# Nanobody variants against a CMP/dCMP-type deaminase domain-containing protein

Target, a CMP/dCMP-type deaminase domain-containing protein from Actinomycetes: MIRVAAQYLNPQELDSRVSGAVAAVIVSPEGDQFFGVSIDVPSSMGYCAEAGAIGAMITARETQIAQVVAVTRGDHGAIEVLPPCGRCREFMYQIDHRNVDAQVIVAADRAETLDSLLPLRWN

Starting nanobody (numbered sequentially along the chain, as is the target): QVQLQESGGGLVQAGGSLRLSCAASGRTDGIESIGWYRQAPGKERELVATIFDEGITNYADSVRGRFTIARDNAKNTVYLQMNSLNPEDTAVYYCNALSYDEEEGRFYRYWGQGTQVTVSS

Predicted starting complex, target first:
Amino acid sequence: MIRVAAQYLNPQELDSRVSGAVAAVIVSPEGDQFFGVSIDVPSSMGYCAEAGAIGAMITARETQIAQVVAVTRGDHGAIEVLPPCGRCREFMYQIDHRNVDAQVIVAADRAETLDSLLPLRWN
Amino acid sequence: QVQLQESGGGLVQAGGSLRLSCAASGRTDGIESIGWYRQAPGKERELVATIFDEGITNYADSVRGRFTIARDNAKNTVYLQMNSLNPEDTAVYYCNALSYDEEEGRFYRYWGQGTQVTVSS
């Protein structure tokens, strides 16, 4: 999944903001795949790569996540895994509460359930 | 194009142990992860444990410390060692694989037919 997500990295600079610097892939329990890239725009309208992948997933009428990863290119050119931000953790849970079982790759050598990443959920 | 065959299920007393096996066959060169899910009657299927091709393991909180997932040297057979079993572990256990097909650029998920595990008090 890490290498596949990395194929979607497409950094594009606009007014010193860079979109496409983070790429994500979601795989559903059915085996369908959804991709997103980070969007960096003004007025707090930017979104993490996971949000784009979720948008594609909802468009296809799917809400369950089996596995997810987001990646960036690090300072030395190597592909690095980025854990989801708190907003994206909540977003993955709120689209379908069964996503507590989603397997989130948080490092090259570590995976967590979404449940473990949201220990004190408000609903 | 990937077939999964579970084995090792059965009846065991509480506090006992079982070892489940999942043998993968067919086009196994694209497998990224193999794991176990379980489903008790009247409940949703839930994650138990996964081993990724890199050797990373992931466990549901309910089994962490009691269950261990590992693979053989050929990486085509995955084992779930289940220790300190209790009646709440009673379920049908399903093997699951995620595979990536380079030619199609696509992920596929495969399921076994399941093996029953019953833990008596």
């Amino acid at each position: 999944m890490i290498r596949v997500a990395a194929q979607y990295l497409n950094p594009q600079e606009l007014d010193s903001r860079v979109s496409g610097a983070v790429a994500a892939v979601i795989v559903s329990p059915e085996g369908d795949q959804f991709f997103g890239v980070s969007i960096d725009v003004p007025s707090s309208m930017g979104y993490c790569a996971e949000a784009g992948a979720i948008g594609a997933m909802i468009t296809a009428r799917e809400t369950q996540i089996a596995q997810v990863v987001a990646v960036t290119r690090g300072d030395h050119g190597a592909i690095e895994v980025l854990p989801p931000c708190g907003r994206c953790r909540e977003f993955m849970y709120q689209i379908d509460h069964r996503n507590v079982d989603a397997q989130v790759i948080v490092a090259a050598d570590r995976a967590e359930t979404l449940d473990s990443l949201l220990p004190l959920r408000w609903n | 194009q990937v077939q999964l065959q579970e084995s090792g299920g059965g009846l065991v007393q509480a506090g006992g142990s079982l070892r489940l096996s999942c043998a993968a066959s067919g086009r196994t060169d694209g497998i990224e992860s193999i794991g176990w899910y379980r489903q008790a009657p009247g409940k949703e299927r839930e994650l138990v444990a996964t081993i990724f091709d890199e050797g990373i393991t992931n466990y549901a909180d309910s089994v962490r410390g009691r269950f261990t997932i590992a693979r053989d040297n050929a990486k085509n057979t995955v084992y779930l060692q289940m220790n300190s079993l209790n009646p709440e572990d009673t379920a049908v256990y399903y093997c699951n694989a995620l595979s990536y097909d380079e030619e199609e650029g696509r992920f596929y998920r495969y399921w076994g037919q399941g093996t029953q595990v019953t833990v008596s008090s």

All structures and binding effects here are model predictions, and experiments might show something different.

## Arg106Met

Status of Arg106Met: predicted affinity fell far below that of the starting design. In CDR3 of the nanobody, Arg106 had formed a salt bridge with the target's Asp32. Methionine is similarly long and flexible but carries no charge, and the variant gave no reliable bound structure. Loss of the charge pair was a plausible cause, although there were no new contacts to check this against. The starting design remained the current lead.

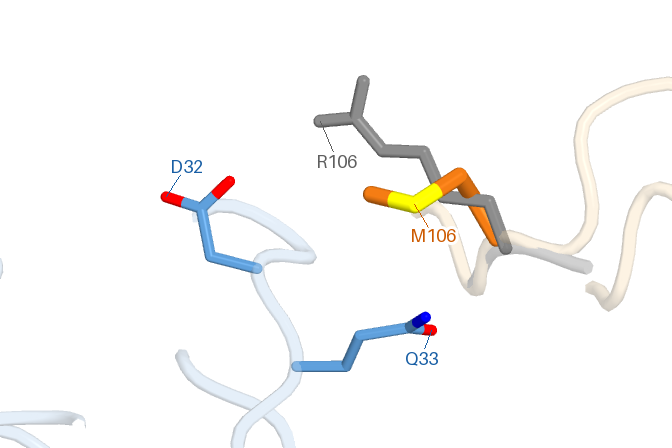
Arg106Met laid onto the earlier design's pose near target Asp32 and Gln33, with the old side chain gray, the new one orange and target residues blue. In every panel, a dashed line is a polar contact in that particular model; the description keeps to bonds found in a majority of the models.

## Glu32Asp

Glu32Asp greatly strengthened predicted binding to the target. The nanobody's Glu32, in CDR1, had hydrogen-bonded to the backbone of target Met1, and aspartate kept that bond with a side chain one methylene shorter.

The contact changes appeared in CDR3. Leu98 now packed against target Val27, while the nanobody's Arg109 left target Gly31 and formed hydrogen bonds to target Gln67 and the backbone of Ser28. The shorter acid may have allowed the neighboring loop to settle more favorably against the target. This variant became the current lead.

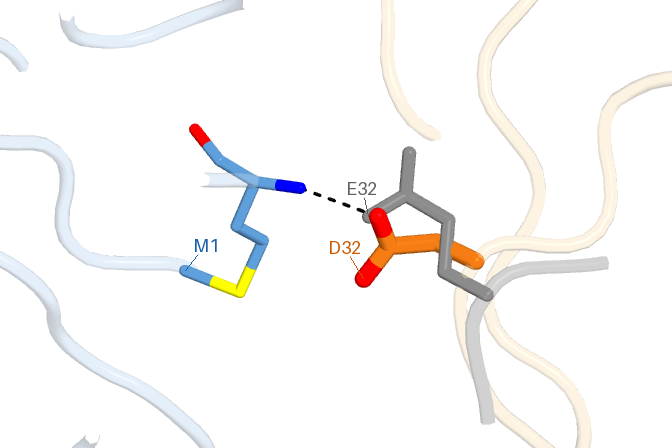
Glu32Asp shown with target Met1.

## Phe107Leu

In a word, the prediction for Phe107Leu was worse, and by a wide margin. The ring of Phe107, in CDR3, had rested against target Met1, Val4, Val27 and Gln33, a largely nonpolar patch where the start of the chain meets strand residues. Leucine kept the backbone hydrogen bond to Gln33 but lost the side-chain packing.

Hydrogen bonds from the nanobody's Ser33 to target Gln67, and from its Gly105 backbone to target Gln33, also disappeared. A hydrophobic side chain alone was apparently insufficient, and the broad, flat ring may have helped hold the surrounding residues in position. Phe107 stayed.

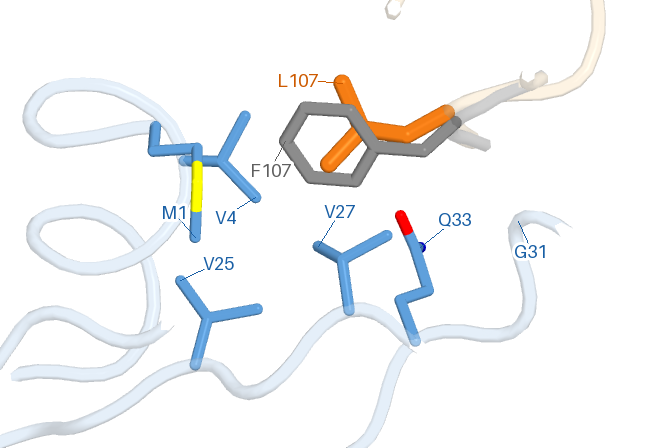
Phe107Leu among target Met1, Val4, Val25, Val27, Gly31 and Gln33.

## Thr50Tyr

Status of Thr50Tyr: computed affinity diminished relative to the current lead. Thr50, in CDR2, had both packed against and hydrogen-bonded to Gln103 on a target strand. Tyrosine still packed there but made no hydrogen bond, probably because its hydroxyl sits much farther from the backbone.

The nanobody also lost the bond from Ser33 to target Gln67 and the one from its Leu47 backbone to target Asp101. This suggested that the bulky ring had disturbed a close-fitting polar region. The replacement was dropped.

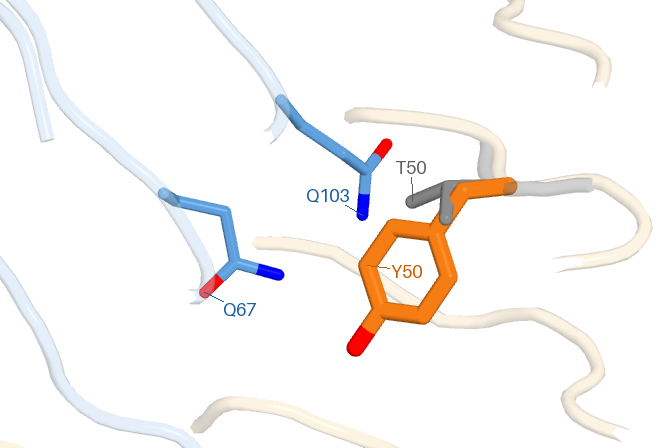
Thr50Tyr shown with target Gln67 and Gln103.

## Asn58Glu

Asn58Glu sharply weakened modelled binding to the target. The CDR2 residue Asn58 had hydrogen-bonded to target Gln103 and packed against Ala111 and Glu112. With glutamate, the complex could not be placed with confidence.

Glutamate is longer than asparagine, lacks its amide hydrogen-bond donor and would bring a negative charge close to target Glu112. Any of these could have contributed, and the variant did not distinguish among them. The current lead kept Asn58.

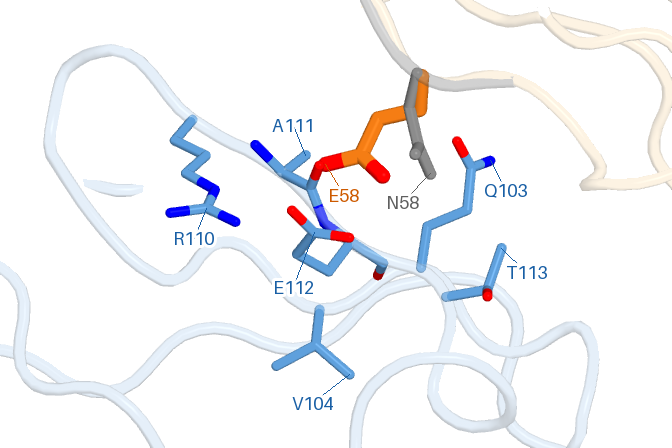
Asn58Glu laid onto the earlier design's pose near target Gln103, Ala111 and Glu112.

## Phe107Trp

Summed up in a word, Phe107Trp was predicted to be worse, and severely so. Tryptophan preserved aromatic character at this CDR3 position, yet no dependable binding arrangement emerged to replace phenylalanine's packing on target Met1, Val4, Val27 and Gln33.

Taken with the leucine result, this suggested a site sensitive to size and shape. Leucine may have covered too little of the patch, while the fused indole ring may have been too large to fit. Phenylalanine was retained.

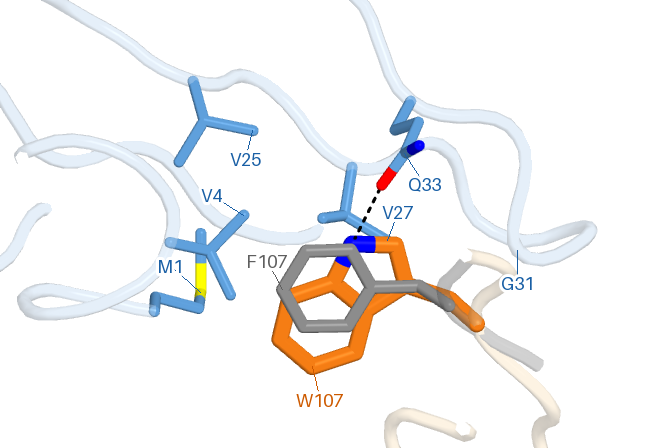
Phe107Trp shown with target Met1, Val4, Val27 and Gln33.

## Arg109Ala

Status of Arg109Ala: predicted affinity improved over the current lead. In CDR3, Arg109 had packed on target Pro29 and hydrogen-bonded to target Gln67 and the backbone of Ser28 and Pro29. Alanine gave up all of these and packed instead on Glu30 in the same target loop. The nanobody's Phe52 also lost its packing on target Ile105, as did Leu98 on target Met1.

The contacts alone did not explain the gain. One possibility was that immobilizing and partly desolvating a long, charged side chain had cost more than its hydrogen bonds returned, whereas a methyl group could sit beside the loop cheaply. Ala109 joined the nanobody's Asp32 in the new current lead.

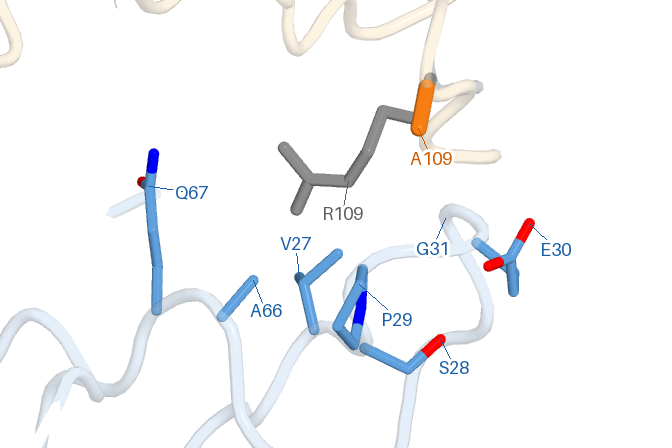
Arg109Ala beside target Ser28, Pro29, Glu30 and Gln67.

## Thr50Ser

Thr50Ser left predicted binding to the target essentially unchanged. Serine preserved the hydrogen bond from this CDR2 position to target Gln103 and lost the packing that threonine had provided.

Threonine's methyl group therefore seemed dispensable. Tyrosine had kept the packing, lost the bond and fared worse, so the variants together pointed to a small side chain with a hydroxyl near the backbone as the useful feature. With no clear gain, the current lead kept Thr50.

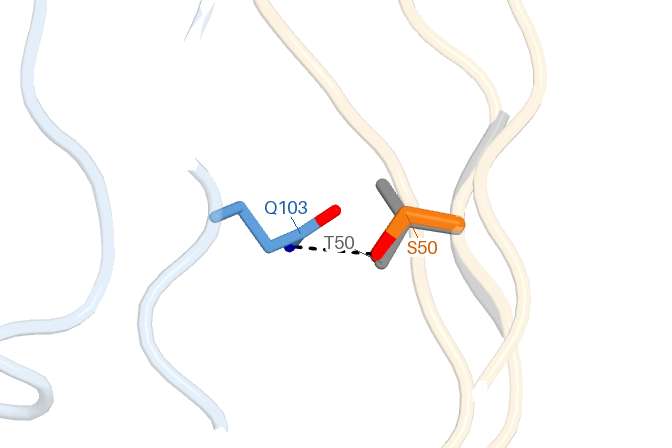
Thr50Ser shown with target Gln103.

## Phe107Gln

The one-word forecast for Phe107Gln was worse, by a long way. The replacement put a flexible polar amide in CDR3 where the ring had lain against target Met1, Val4, Val27 and Gln33, and no trustworthy complex was obtained.

Glutamine might in principle pair with target Gln33, but it offers little nonpolar surface to the methionine and valines. The result was consistent with a need for well-fitted hydrophobic packing, and the variant was set aside.

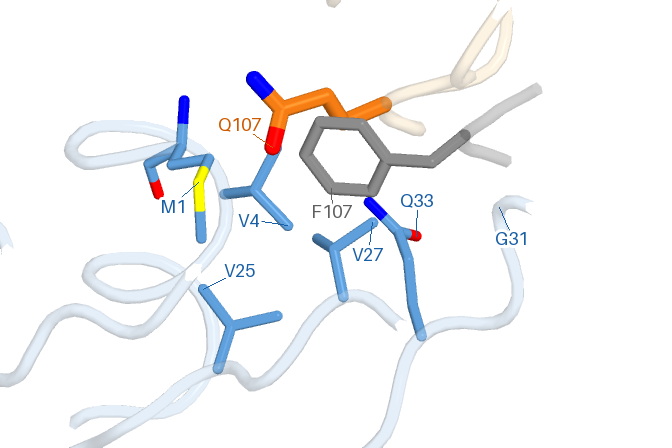
Phe107Gln among target Met1, Val4, Val27 and Gln33.

## Phe107Asp

Status of Phe107Asp: modelled affinity dropped steeply from that of the current lead. This variant also lacked a credible bound structure. Aspartate is too short to span the target patch that phenylalanine had covered, and a carboxylate held against Met1, Val4 and Val27 would give up water with little in return.

Since uncharged replacements had also fared badly, loss of the fitted ring was the likelier common cause, with charge a possible added penalty. The current lead was unchanged.

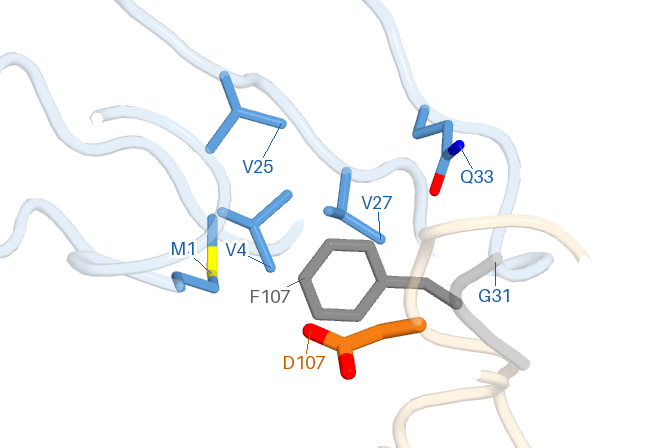
Phe107Asp laid onto the earlier design's pose near target Met1, Val4, Val27 and Gln33.

## Tyr59Ala

Tyr59Ala weakened computed binding to the target. This CDR2 position only grazed target Thr113, whether it held tyrosine or alanine. Elsewhere, the nanobody's Asp32 gained a hydrogen bond to target Gln67, and Phe52 gained packing on target Gln103 and Ile105. Its framework residue Trp111 lost a hydrogen bond to the backbone of target Pro29.

These mixed changes gave no clear explanation. Tyr59 may have supported the nanobody's own structure around CDR2, which would let it matter despite so little direct contact. Tyrosine was kept.

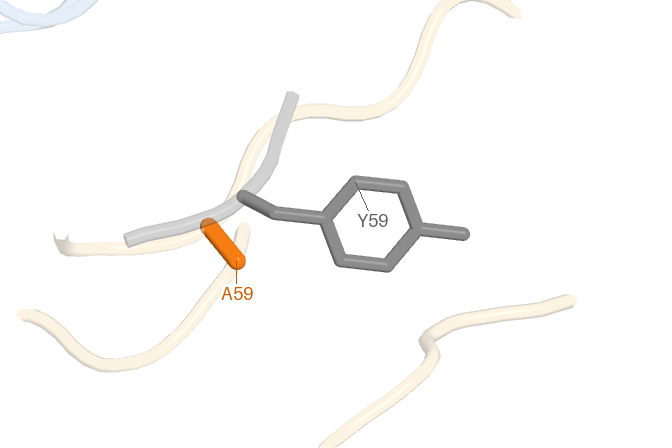
Tyr59Ala, with no target residue close enough to be drawn.

## Asn58Pro

Put in one word, the expected effect of Asn58Pro was worse. Proline only brushed target Gln103 and Ala111, giving up asparagine's hydrogen bond to Gln103 and its packing on Ala111 and Glu112. Its ring also restricts the backbone, which may have been unfavorable in this part of CDR2.

New contacts arose elsewhere: the nanobody's Tyr37 hydrogen-bonded to target Gln103, Arg45 formed a salt bridge with target Glu30, and Ile56 packed on target Ala111. They evidently did not compensate. As with glutamate, the outcome suggested that a compact, neutral amide suited this site, and Asn58 stayed.

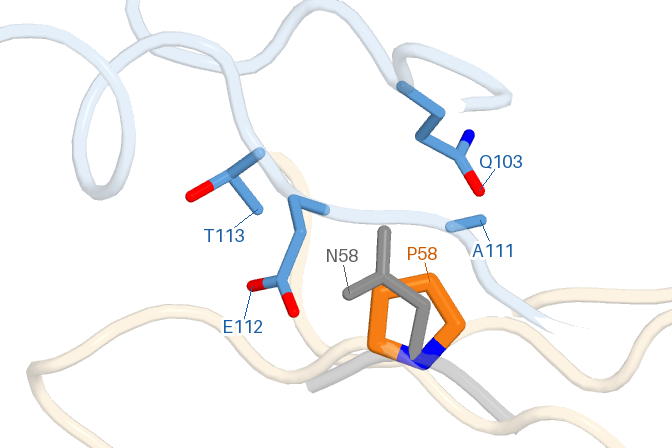
Asn58Pro shown with target Gln103, Ala111, Glu112 and Thr113.

## Phe107Leu with Ala109 present

Status of Phe107Leu in this background: predicted affinity was greatly diminished versus the current lead. The earlier leucine variant had carried Arg109 and had at least kept a backbone hydrogen bond to target Gln33. This time the nanobody had no convincing position on the target.

Shortening the nearby CDR3 side chain had apparently not relieved the dependence on phenylalanine's packing against target Met1, Val4, Val27 and Gln33. The replacement was not carried forward.

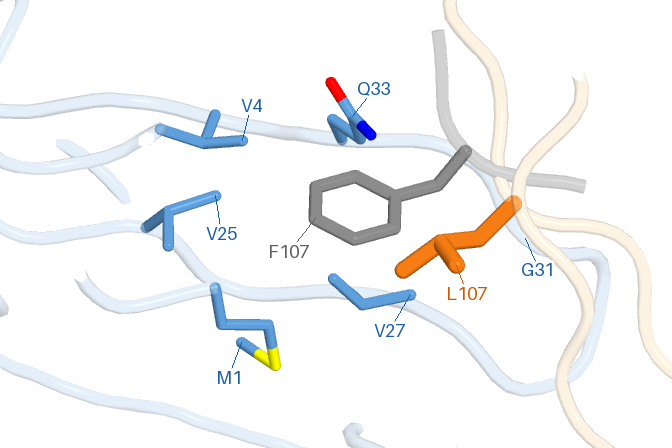
Phe107Leu beside target Met1, Val4, Val27 and Gln33.

## Ile56Tyr

Ile56Tyr strengthened modelled binding to the target. Ile56, in CDR2, had packed on target Asp109 and Arg110, where a loop runs into a strand. Tyrosine kept those contacts and extended the packing to target Ala111. A broad ring with a polar tip plausibly suited this surface, covering its nonpolar atoms while remaining compatible with the charged groups.

The gain came despite the nanobody's Phe52 losing its packing on target Gln67 and its framework Glu46 coming near the like-charged target Asp101. Tyr56 was carried forward with Asp32 and Ala109 as the current lead.

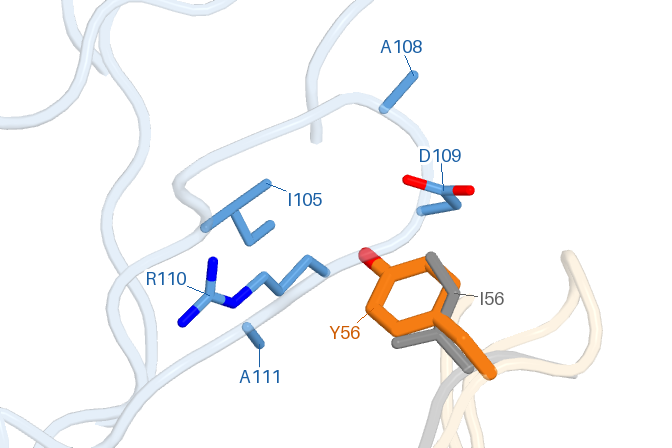
Ile56Tyr shown with target Asp109, Arg110 and Ala111.

## Phe107Leu with Ala109 and Tyr56 present

In a word, Phe107Leu was again predicted to be worse, and heavily so. No reliable complex was found once leucine replaced the CDR3 ring that had packed on target Met1, Val4, Val27 and Gln33.

The broader CDR2 contact supplied by Tyr56 did not make up for the loss, which suggested that packing on another part of the target could not substitute for this anchor. The current lead kept Phe107.

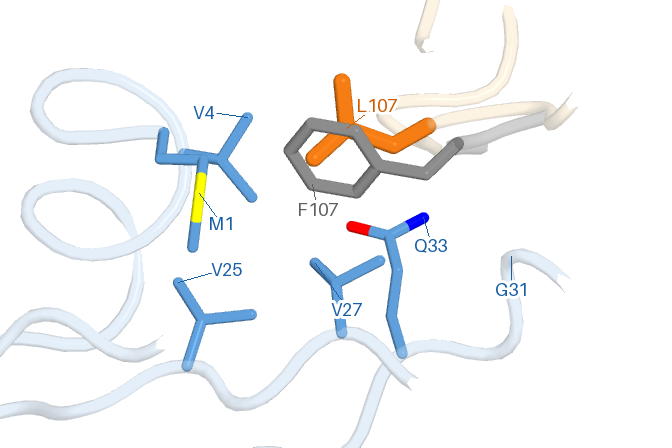
Phe107Leu among target Met1, Val4, Val25, Val27 and Gln33.

## Tyr56Asn

Status of Tyr56Asn: computed affinity fell far below that of the current lead. Asparagine still packed on target Asp109 and Arg110 but no longer reached Ala111.

Isoleucine had touched the same target residues as asparagine, so contact partners alone did not readily explain so large a drop. Across the side chains tried at this CDR2 position, nonpolar surface seemed to matter: tyrosine offered a broad face, isoleucine a compact one and asparagine very little. Tyr56 was retained.

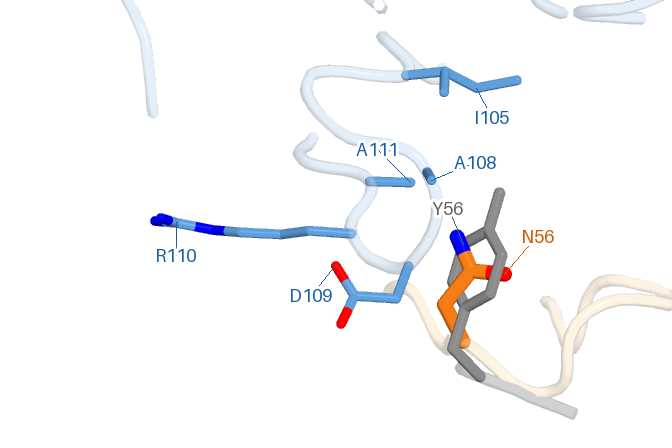
Tyr56Asn shown with target Asp109, Arg110 and Ala111.

## The resulting design and what the predictions favored

The best design overall carried Glu32Asp/Ile56Tyr/Arg109Ala. It was predicted to bind far better than the starting nanobody, and its interface was modelled with confidence.

Final sequence: QVQLQESGGGLVQAGGSLRLSCAASGRTDGIDSIGWYRQAPGKERELVATIFDEGYTNYADSVRGRFTIARDNAKNTVYLQMNSLNPEDTAVYYCNALSYDEEEGRFYAYWGQGTQVTVSS

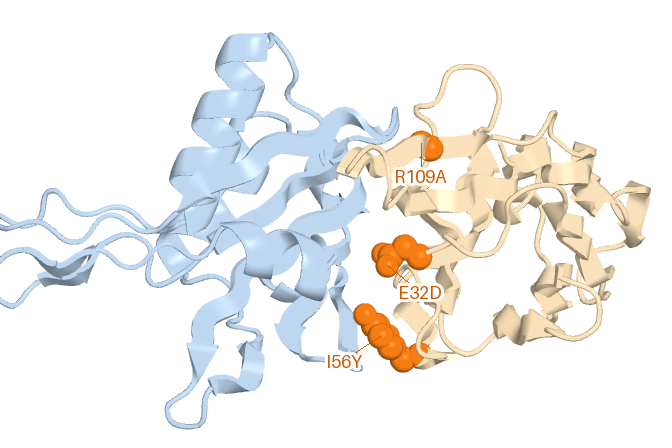
The whole final complex, with the target pale blue, the nanobody pale orange and the side chains that differ from the start as orange spheres.

The predictions favored phenylalanine at nanobody position 107, against target Met1, Val4, Val27 and Gln33. Every smaller, larger, polar or charged substitute tried there was strongly disfavored. Around this anchor, they preferred a short acid at position 32 for the target Met1 backbone, and alanine over arginine at 109 beside the target's Pro29 and Glu30. Arginine was preferred to methionine at 106, although its initial salt bridge was not among the final contacts.

In CDR2, the predictions favored a small hydroxyl side chain at 50 and asparagine at 58, both hydrogen-bonding to target Gln103, together with tyrosine at 56 across target Asp109, Arg110 and Ala111. They argued against a bulky ring at 50, glutamate or proline at 58, a small polar side chain at 56, and trimming Tyr59 merely because it made little contact with the target.